# An antibody against a charged site on a DsrE/DsrF-like protein

How does an antibody grip a surface where positive and negative charges sit side by side? This site, on a DsrE/DsrF-like family protein from the Asgard group, mixes lysines and glutamates with a few nonpolar side chains. A charge that attracts one residue may repel its neighbor, and any polar group that gets buried needs a partner to replace the water it sheds.

Target sequence: MRKQLFVLFNFNKGIFTHILLNVLDLAEKGYEAGVIFESEACKFVKEFEGKKFKKFEQVKEKKLIYAVCEVCAKSMNALDSARRQGLPINGELSGHPPLRSWIKLDYDVMLI

Starting antibody Fv, heavy (VH) and light (VL) chains: VH: EVQLVESGGGLVQPGGSLRLSCAASGYSIDNYPTHWVRQAPGKGLEWIGGIREAIGYKIFSPKFKGRFTISADTSKNTAYLQMNSLRAEDTAVYYCARDEIGWLLPYWGQGTLVTVSS VL: DIQMTQSPSSLSASVGDRVTITCRASSSELVSEVHWYQQKPGKAPKLLIYSTSKLQSGVPSRFSGSRSGTDFTLTISSLQPEDFATYYCQQTYGFPTFGQGTKVEIK

Predicted structure:
Amino acid sequence: MRKQLFVLFNFNKGIFTHILLNVLDLAEKGYEAGVIFESEACKFVKEFEGKKFKKFEQVKEKKLIYAVCEVCAKSMNALDSARRQGLPINGELSGHPPLRSWIKLDYDVMLI
Amino acid sequence: EVQLVESGGGLVQPGGSLRLSCAASGYSIDNYPTHWVRQAPGKGLEWIGGIREAIGYKIFSPKFKGRFTISADTSKNTAYLQMNSLRAEDTAVYYCARDEIGWLLPYWGQGTLVTVSS
Amino acid sequence: DIQMTQSPSSLSASVGDRVTITCRASSSELVSEVHWYQQKPGKAPKLLIYSTSKLQSGVPSRFSGSRSGTDFTLTISSLQPEDFATYYCQQTYGFPTFGQGTKVEIK
């Protein structure tokens, strides 16, 4: 079965919402799907901490956030927020999550 | 057939160190997180941390950060729990379990006992 | 961070009894589902119910799970001799936590 990784760079709320909707739908239909927060999109982690955004809360509970970029979250003042929420932080590639790991495991990778 | 087998438990003095192994078979640990969960005698289940080394996924309970570390060797299909500065309250059975994504744990090892005593 | 409180902590029951165990989260709006495990002495936990109400493969249909308001419930419709065990709920929001357990004993 196909495996989908969304890597979210864009700080656009509409895009964020559509990614959350699709990640949840894919997971409920038995696909493996997840999201990595990169760049300015790391701001969403802090912005929605404690805000009861249902789709974001569901993605967090189901553990469909595969990584938050360490360096980017730090730059966006979201690193402590990611830690408080128990989100995985990855900085293995000079402070960023490497894509090669996912490619090696045959994920379809979408940078948005 | 999915199996997990813990090893490396035993008697250790306070302040000592011990390394536990979780050997997986019937699947690749590249594809699923592996978690460590402990249970002190007569007590409940306590999650320690999880790892999926192939993708750099590692998550720890804040309670254990600093004294315990988790690692994995994907070429040996084995996860490890390194325990340092052990105390009497670390006496427990230590389990590893396969995560089906989302901390759903249908597969557990048999457990390995760690006793921290003078 | 989220504590799961099980009720009761223990109970005594006879074969054939209907048994109900509840589990409540300290932050009920953050926890939308739980998983249930059975553990017998000297054995690893065994998954029974996942995502609140879904029966794990190979688990007898006398086990069921549900949610009502802030309470998650495990029900055994007709207790069998092999069901005397300790039962744990598990939540997965943030850092996963288990309830303290409910021991079901023979009366």
């Amino acid at each position: 079965m196909r495996k989908q990784l969304f890597v979210l760079f864009n700080f656009n709320k509409g895009i964020f919402t559509h990614i959350l909707l699709n990640v949840l739908d894919l997971a409920e239909k038995g696909y493996e799907a997840g999201v990595i927060f990169e760049s300015e999109a790391c701001k969403f982690v802090k912005e929605f901490e404690g805000k009861k955004f249902k789709k974001f809360e569901q993605v967090k509970e189901k553990k469909l956030i595969y990584a938050v970029c360490e360096v980017c979250a730090k730059s966006m003042n979201a690193l402590d927020s990611a830690r408080r929420q128990g989100l995985p932080i990855n900085g293995e590639l000079s402070g960023h999550p490497p894509l090669r790991s996912w490619i090696k495991l045959d994920y379809d990778v979408m940078l948005i | 057939e999915v199996q997990l087998v813990e090893s490396g438990g035993g008697l250790v003095q306070p302040g000592g160190s011990l390394r536990l192994s979780c050997a997986a078979s019937g699947y690749s640990i590249d594809n699923y997180p592996t978690h460590w969960v402990r249970q002190a005698p007569g007590k409940g289940l306590e999650w320690i941390g999880g790892i999926r080394e192939a993708i750099g996924y590692k998550i720890f309970s804040p309670k254990f950060k600093g004294r315990f570390t988790i690692s994995a060797d994907t070429s040996k299909n084995t996860a490890y729990l390194q325990m340092n500065s052990l105390r009497a309250e670390d006496t427990a059975v230590y389990y590893c379990a396969r995560d089906e994504i989302g901390w759903l744990l249908p597969y557990w090892g048999q457990g390995t006992l760690v006793t921290v005593s003078s | 961070d989220i504590q799961m409180t099980q009720s009761p902590s223990s109970l005594s029951a006879s074969v054939g009894d209907r048994v109900t165990i509840t589990c409540r989260a300290s932050s009920s709006e953050l926890v939308s589902e739980v998983h249930w495990y059975q553990q017998k002495p000297g054995k690893a936990p065994k998954l029974l119910i996942y995502s609140t109400s879904k029966l794990q493969s190979g688990v007898p249909s006398r086990f069921s799970g549900s949610r009502s308001g802030t309470d998650f419930t495990l029900t055994i419709s007709s207790l069998q001799p092999e069901d005397f065990a300790t039962y744990y709920c598990q939540q997965t929001y943030g850092f996963p936590t288990f309830g303290q357990g409910t021991k079901v004993e023979i009366k």

Every complex here is a computer model, and every binding outcome is a prediction drawn from it, with nothing measured. Each step makes one mutation in the incumbent, the best design so far. Binder residues are marked heavy or light and numbered sequentially along each chain; unmarked residues belong to the target.

## Heavy-chain loops H3 and H1

Does the heavy L104Y variant retain, exceed or fall short of the starting design's predicted binding? It exceeds it and becomes the incumbent. Neither leucine nor tyrosine at this CDR-H3 position keeps steady contact with the target, so contacts do not explain the gain. The aromatic ring may help support the loop, where the adjacent heavy W103 rests against K63.

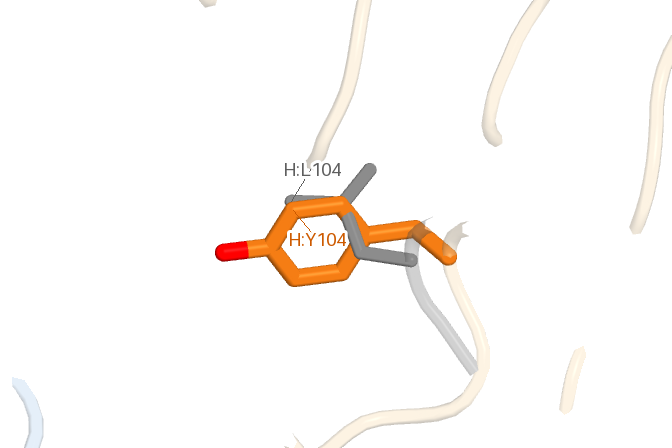
Heavy L104Y, with the old side chain gray and the new one orange; target residues, blue in these close-ups, are too distant to appear here. The close-ups each come from a single predicted structure, whose polar contacts are dashed; the text counts only contacts that most of the models share.

Is heavy P33V bad news for binding? No, very good news: predicted binding rises sharply, and the valine joins heavy Y104 in the incumbent. This CDR-H1 position has no steady target contact before or after, but its surroundings change. Heavy Y57 now packs against Y66, and heavy G102 forms a backbone-to-backbone hydrogen bond with K62, while heavy A54 loses its backbone bond to S101. Removing proline's constraint on the backbone may let the neighboring loops settle into a better fit.

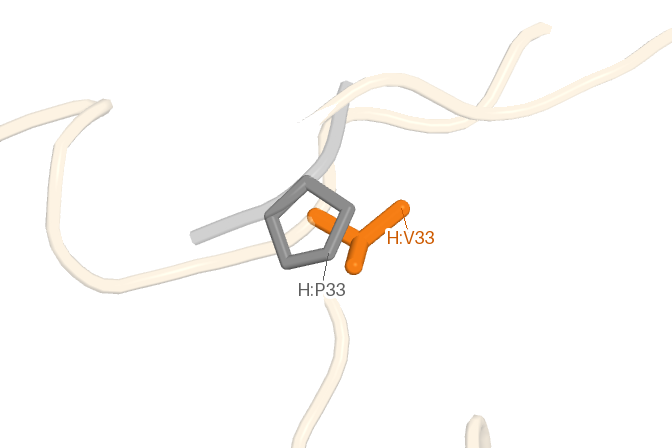
Heavy P33V, with no target residue near enough to draw.

## The light chain along E61, K62 and K63

Does light E33R render the binder less effective? Yes, it is predicted to bind less well, and the glutamate stays. In CDR-L1, that glutamate forms a salt bridge with K62 while its backbone hydrogen-bonds to E61. Arginine gives these up for a salt bridge with E61. Although either charge finds a partner here, the original pairing with its backbone bond appears to be worth more.

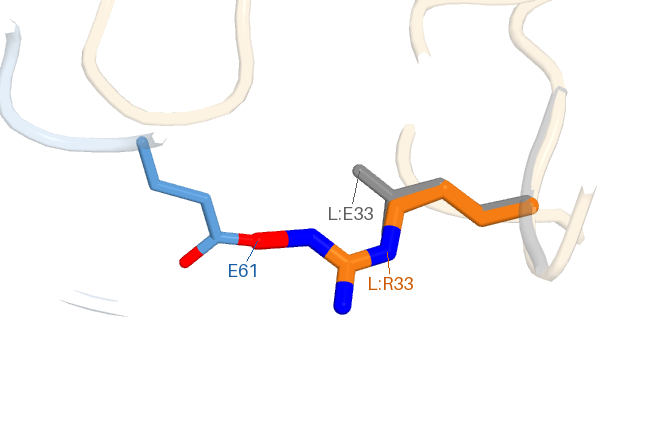
Light E33R beside E61, with the old binder laid onto the new pose.

Does light G94S keep, beat or trail the incumbent's modeled binding? It trails, so glycine remains. Both residues hydrogen-bond to K63 through the backbone of CDR-L3, leaving the drop unexplained by contacts. The loop may need a backbone shape that comes easily only to glycine, or may lack room for a side chain.

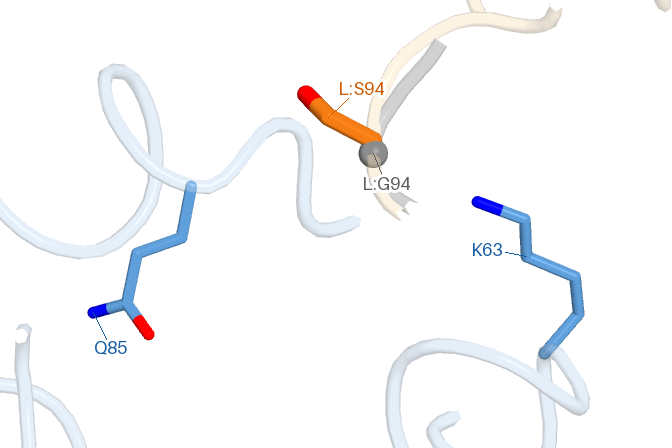
Light G94S with target residues K63 and Q85.

## The G86 to P88 loop and the E57 helix

Is heavy I59L bad news for binding? No, the prediction is about the same, and the incumbent stands. Isoleucine in CDR-H2 lies against P88, whereas leucine lies against G86. These equally sized hydrocarbons seem to find comparable packing on different parts of one target loop.

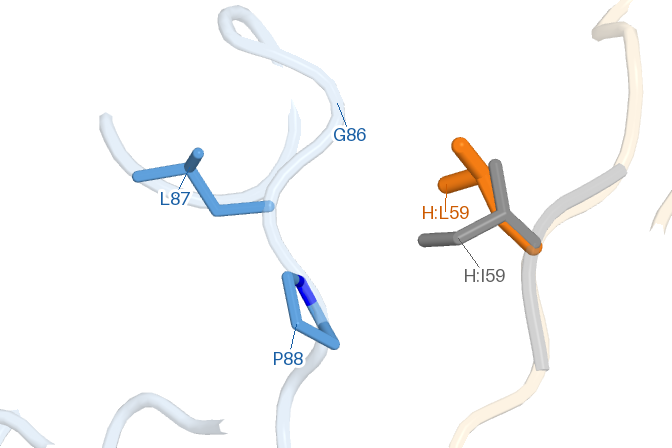
Heavy I59L with target residues G86, L87 and P88.

Does light Y93M make the binder less effective? No, it is predicted to be about equally effective, and is not adopted. The CDR-L3 tyrosine hydrogen-bonds to E57 and K60 and packs against them and E61. Methionine keeps only the packing on E57 and E61. Elsewhere, heavy I59 gains contact with L87, and light K54 loses its salt bridge to E28. Covering the carbon stems of the glutamates may matter more here than bonding to charged tips.

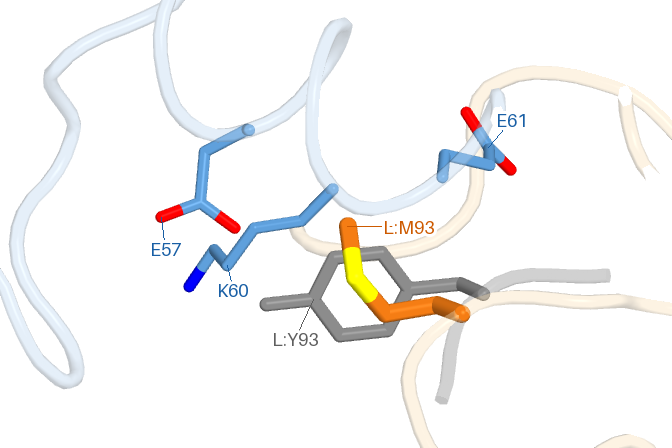
Light Y93M with target residues E57, K60 and E61.

Does light Y93H retain, exceed or fall short of the incumbent's predicted binding? It roughly retains it, so tyrosine stays. The smaller histidine ring packs on E57 and E61 and hydrogen-bonds to E57, but loses K60. Heavy I59 picks up L87, and light L30 packs against E57. Together with methionine, this suggests that the K60 contact is dispensable, or at least easily offset.

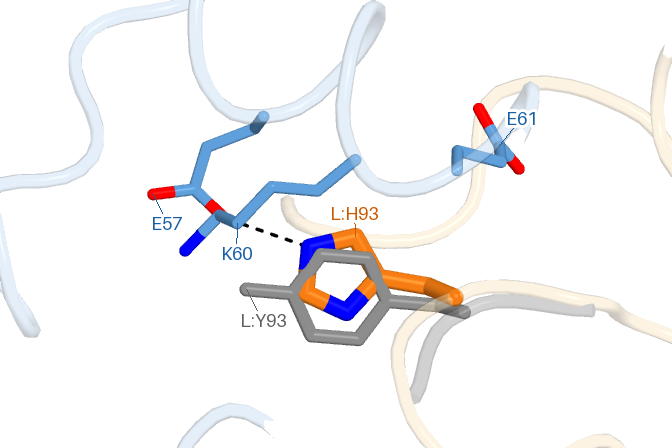
Light Y93H with target residues E57, K60 and E61.

Is light G94Y bad news for binding? Yes, predicted binding suffers, and glycine is kept. The backbone bond to K63 survives, light Y93 adds its own, and heavy D30 reaches L105. However, packing is lost between heavy Y57 and Y66, heavy I59 and P88, and light F95 and G86. The ring seems to shift the fit across both chains. Since even serine does worse than glycine, this position probably prefers no side chain.

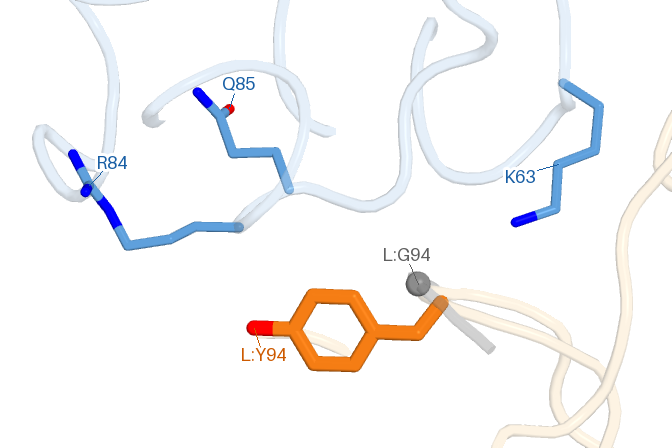
Light G94Y with target residues K63, R84 and Q85.

## The edge of CDR-L1

Does light L30I leave the binder less effective? No, modeled binding is about level, and the incumbent is unchanged. Leucine only grazes E57 and E61, and so does isoleucine. Heavy I59 gains packing on L87, without an evident benefit. With so little contact at light position 30, moving a methyl branch probably matters little.

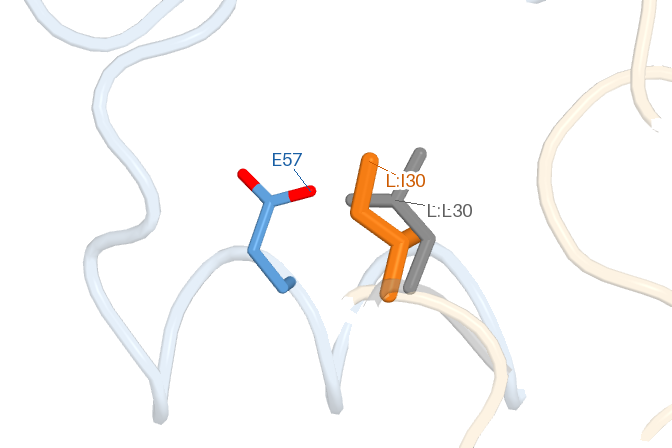
Light L30I beside target residue E57.

Does light E29D match, surpass or lag behind the incumbent's predicted binding? It about matches it, and glutamate is retained. Both acids form a salt bridge with K52. Aspartate is one carbon shorter, but the long, flexible lysine can presumably make up the distance.

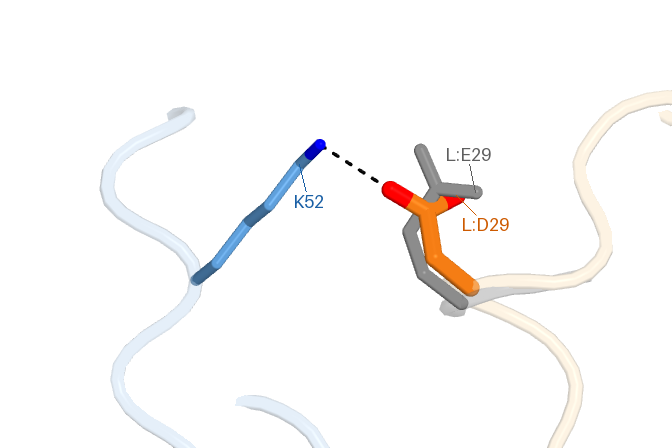
Light E29D beside target residue K52.

## The tip of CDR-H2

Is heavy I55R bad news for binding? Yes, predicted binding falls, and the mutation is dropped. Isoleucine packs against W102 while its backbone hydrogen-bonds to N90. With arginine, the antibody adopts a different pose. The new residue forms a salt bridge with E32, hydrogen-bonds to the backbones of K62 and K63, packs on Y66 and bonds to W102 through its own backbone. These new contacts apparently fail to repay the loss of the original arrangement, in which a nonpolar side chain covers the tryptophan.

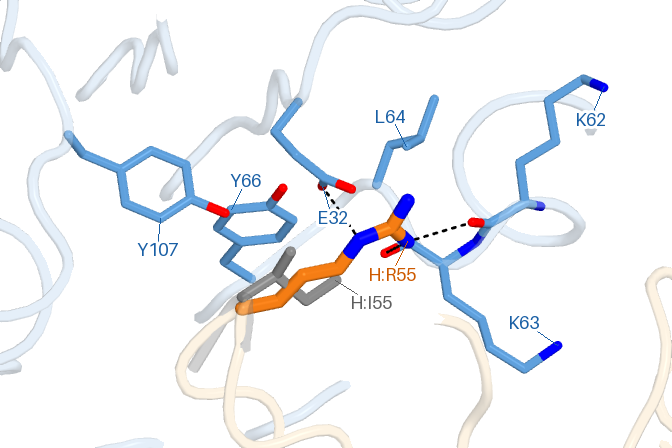
Heavy I55R with E32, K62, K63, L64, Y66 and Y107, the old binder laid onto the new pose.

Does heavy A54F render the binder less effective? Yes, far less by prediction, so alanine stays. Alanine only brushes S101 and L105. Phenylalanine packs against these and K104 and makes a backbone hydrogen bond to S101, while heavy I101 gains contact with E32. Yet heavy R52 loses its hydrogen bond to Y107, heavy Y57 leaves Y66, and heavy I59 leaves P88. The bulky ring likely wins its local contacts by levering the rest of the loop out of place.

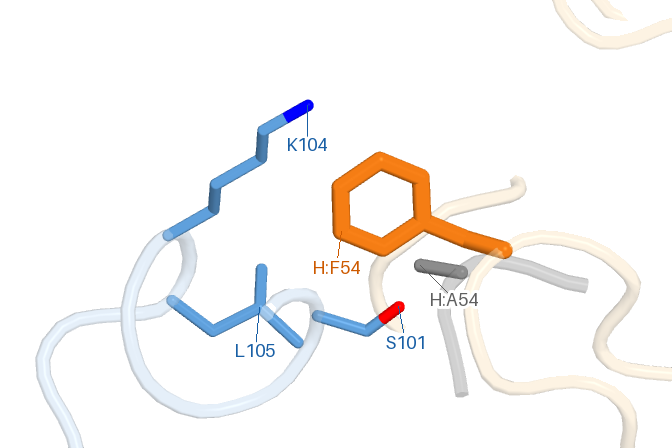
Heavy A54F with target residues S101, K104 and L105.

## The light chain at E61 and G86

Does light S32I retain, exceed or fall short of the incumbent's modeled binding? It falls short and is set aside. The CDR-L1 serine hydrogen-bonds to E61 through both its hydroxyl and its backbone. Isoleucine keeps the backbone bond and packs against Q58 and E61, but offers the carboxylate no hydroxyl. The negative charge of light E33 also ends up close to E61. The lost bond and the repulsion plausibly outweigh the added packing.

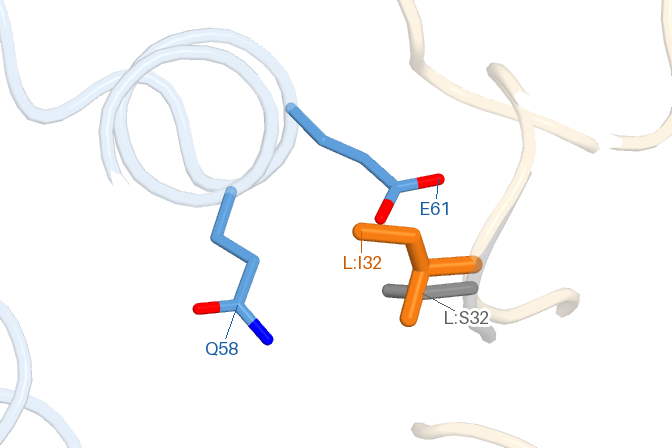
Light S32I with target residues Q58 and E61.

Is light F95Y bad news for binding? No, the predicted effect is about neutral, and phenylalanine remains. Its ring in CDR-L3 rests on G86, which tyrosine touches only lightly. The added hydroxyl finds no target partner, and the looser contact seems to cost little.

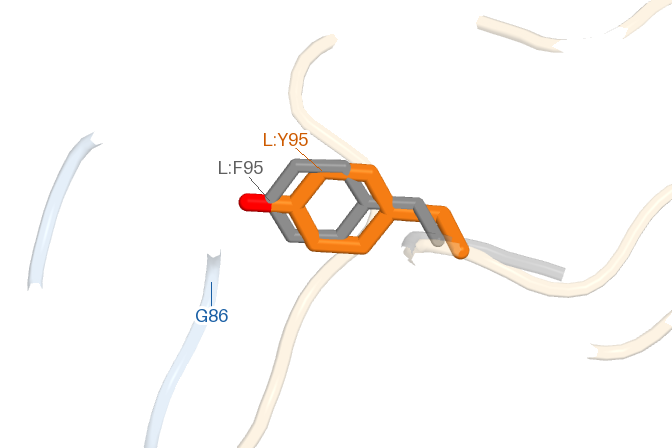
Light F95Y beside target residue G86.

## CDR-H3 against K63

Does heavy W103Q make the binder less effective? Yes, predicted binding drops steeply, and tryptophan is kept. Both residues pack against K63, so the contact partner alone does not explain the loss. Tryptophan's broad ring can cover a lysine's carbon chain and attract its charge, and it may also brace the antibody's own loops. A slim, polar glutamine would do these jobs poorly.

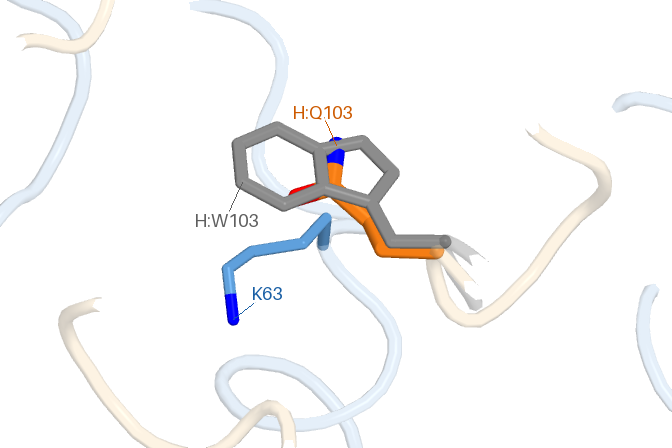
Heavy W103Q beside target residue K63.

Does heavy W103D keep, beat or trail the incumbent's predicted binding? It trails far behind, and the incumbent holds. Aspartate still touches K63 but forms no salt bridge with it, despite the opposite charge. As with glutamine, the likely cost is the loss of a large aromatic surface.

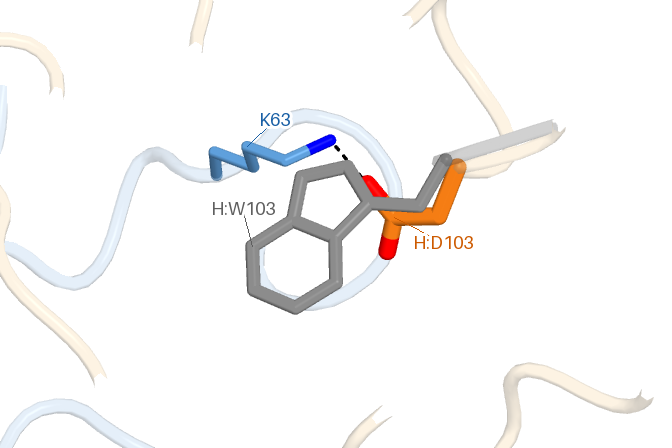
Heavy W103D beside K63, with the old binder laid onto the new pose.

## The whole interface

Which design comes out best? It is the one carrying heavy L104Y and heavy P33V. It is predicted to bind far better than the starting design, with a confidently modeled interface, although neither mutated residue steadily touches the target.

Final sequences: VH: EVQLVESGGGLVQPGGSLRLSCAASGYSIDNYVTHWVRQAPGKGLEWIGGIREAIGYKIFSPKFKGRFTISADTSKNTAYLQMNSLRAEDTAVYYCARDEIGWYLPYWGQGTLVTVSS VL: DIQMTQSPSSLSASVGDRVTITCRASSSELVSEVHWYQQKPGKAPKLLIYSTSKLQSGVPSRFSGSRSGTDFTLTISSLQPEDFATYYCQQTYGFPTFGQGTKVEIK

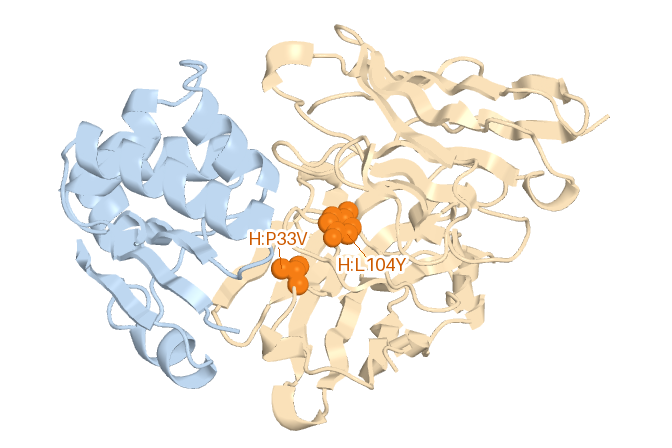
The final complex, with the target pale blue, the binder pale orange and the side chains that differ from the start as orange spheres.

What does this target want from a binder? Along E61 to K63, the predictions favor a large aromatic at heavy 103, a small hydrogen-bond donor at light 32, an acid at light 33 and glycine at light 94, alongside backbone bonds from heavy G102 and light T92. In CDR-H2, they favor a small residue at heavy 54 and a nonpolar one at heavy 55 against W102, with heavy R52, Y57 and I59 holding Y107, Y66 and P88. Behind the contact surface, they favor valine over proline at heavy 33 and tyrosine over leucine at heavy 104.

The models allow more freedom elsewhere: either acid at light 29, leucine or isoleucine at light 30 and heavy 59, tyrosine, methionine or histidine at light 93, and phenylalanine or tyrosine at light 95. They argue against reversing the charge at light 33, putting arginine at heavy 55, adding bulk at heavy 54, light 32 or light 94, and trading the tryptophan at heavy 103 for a smaller polar residue.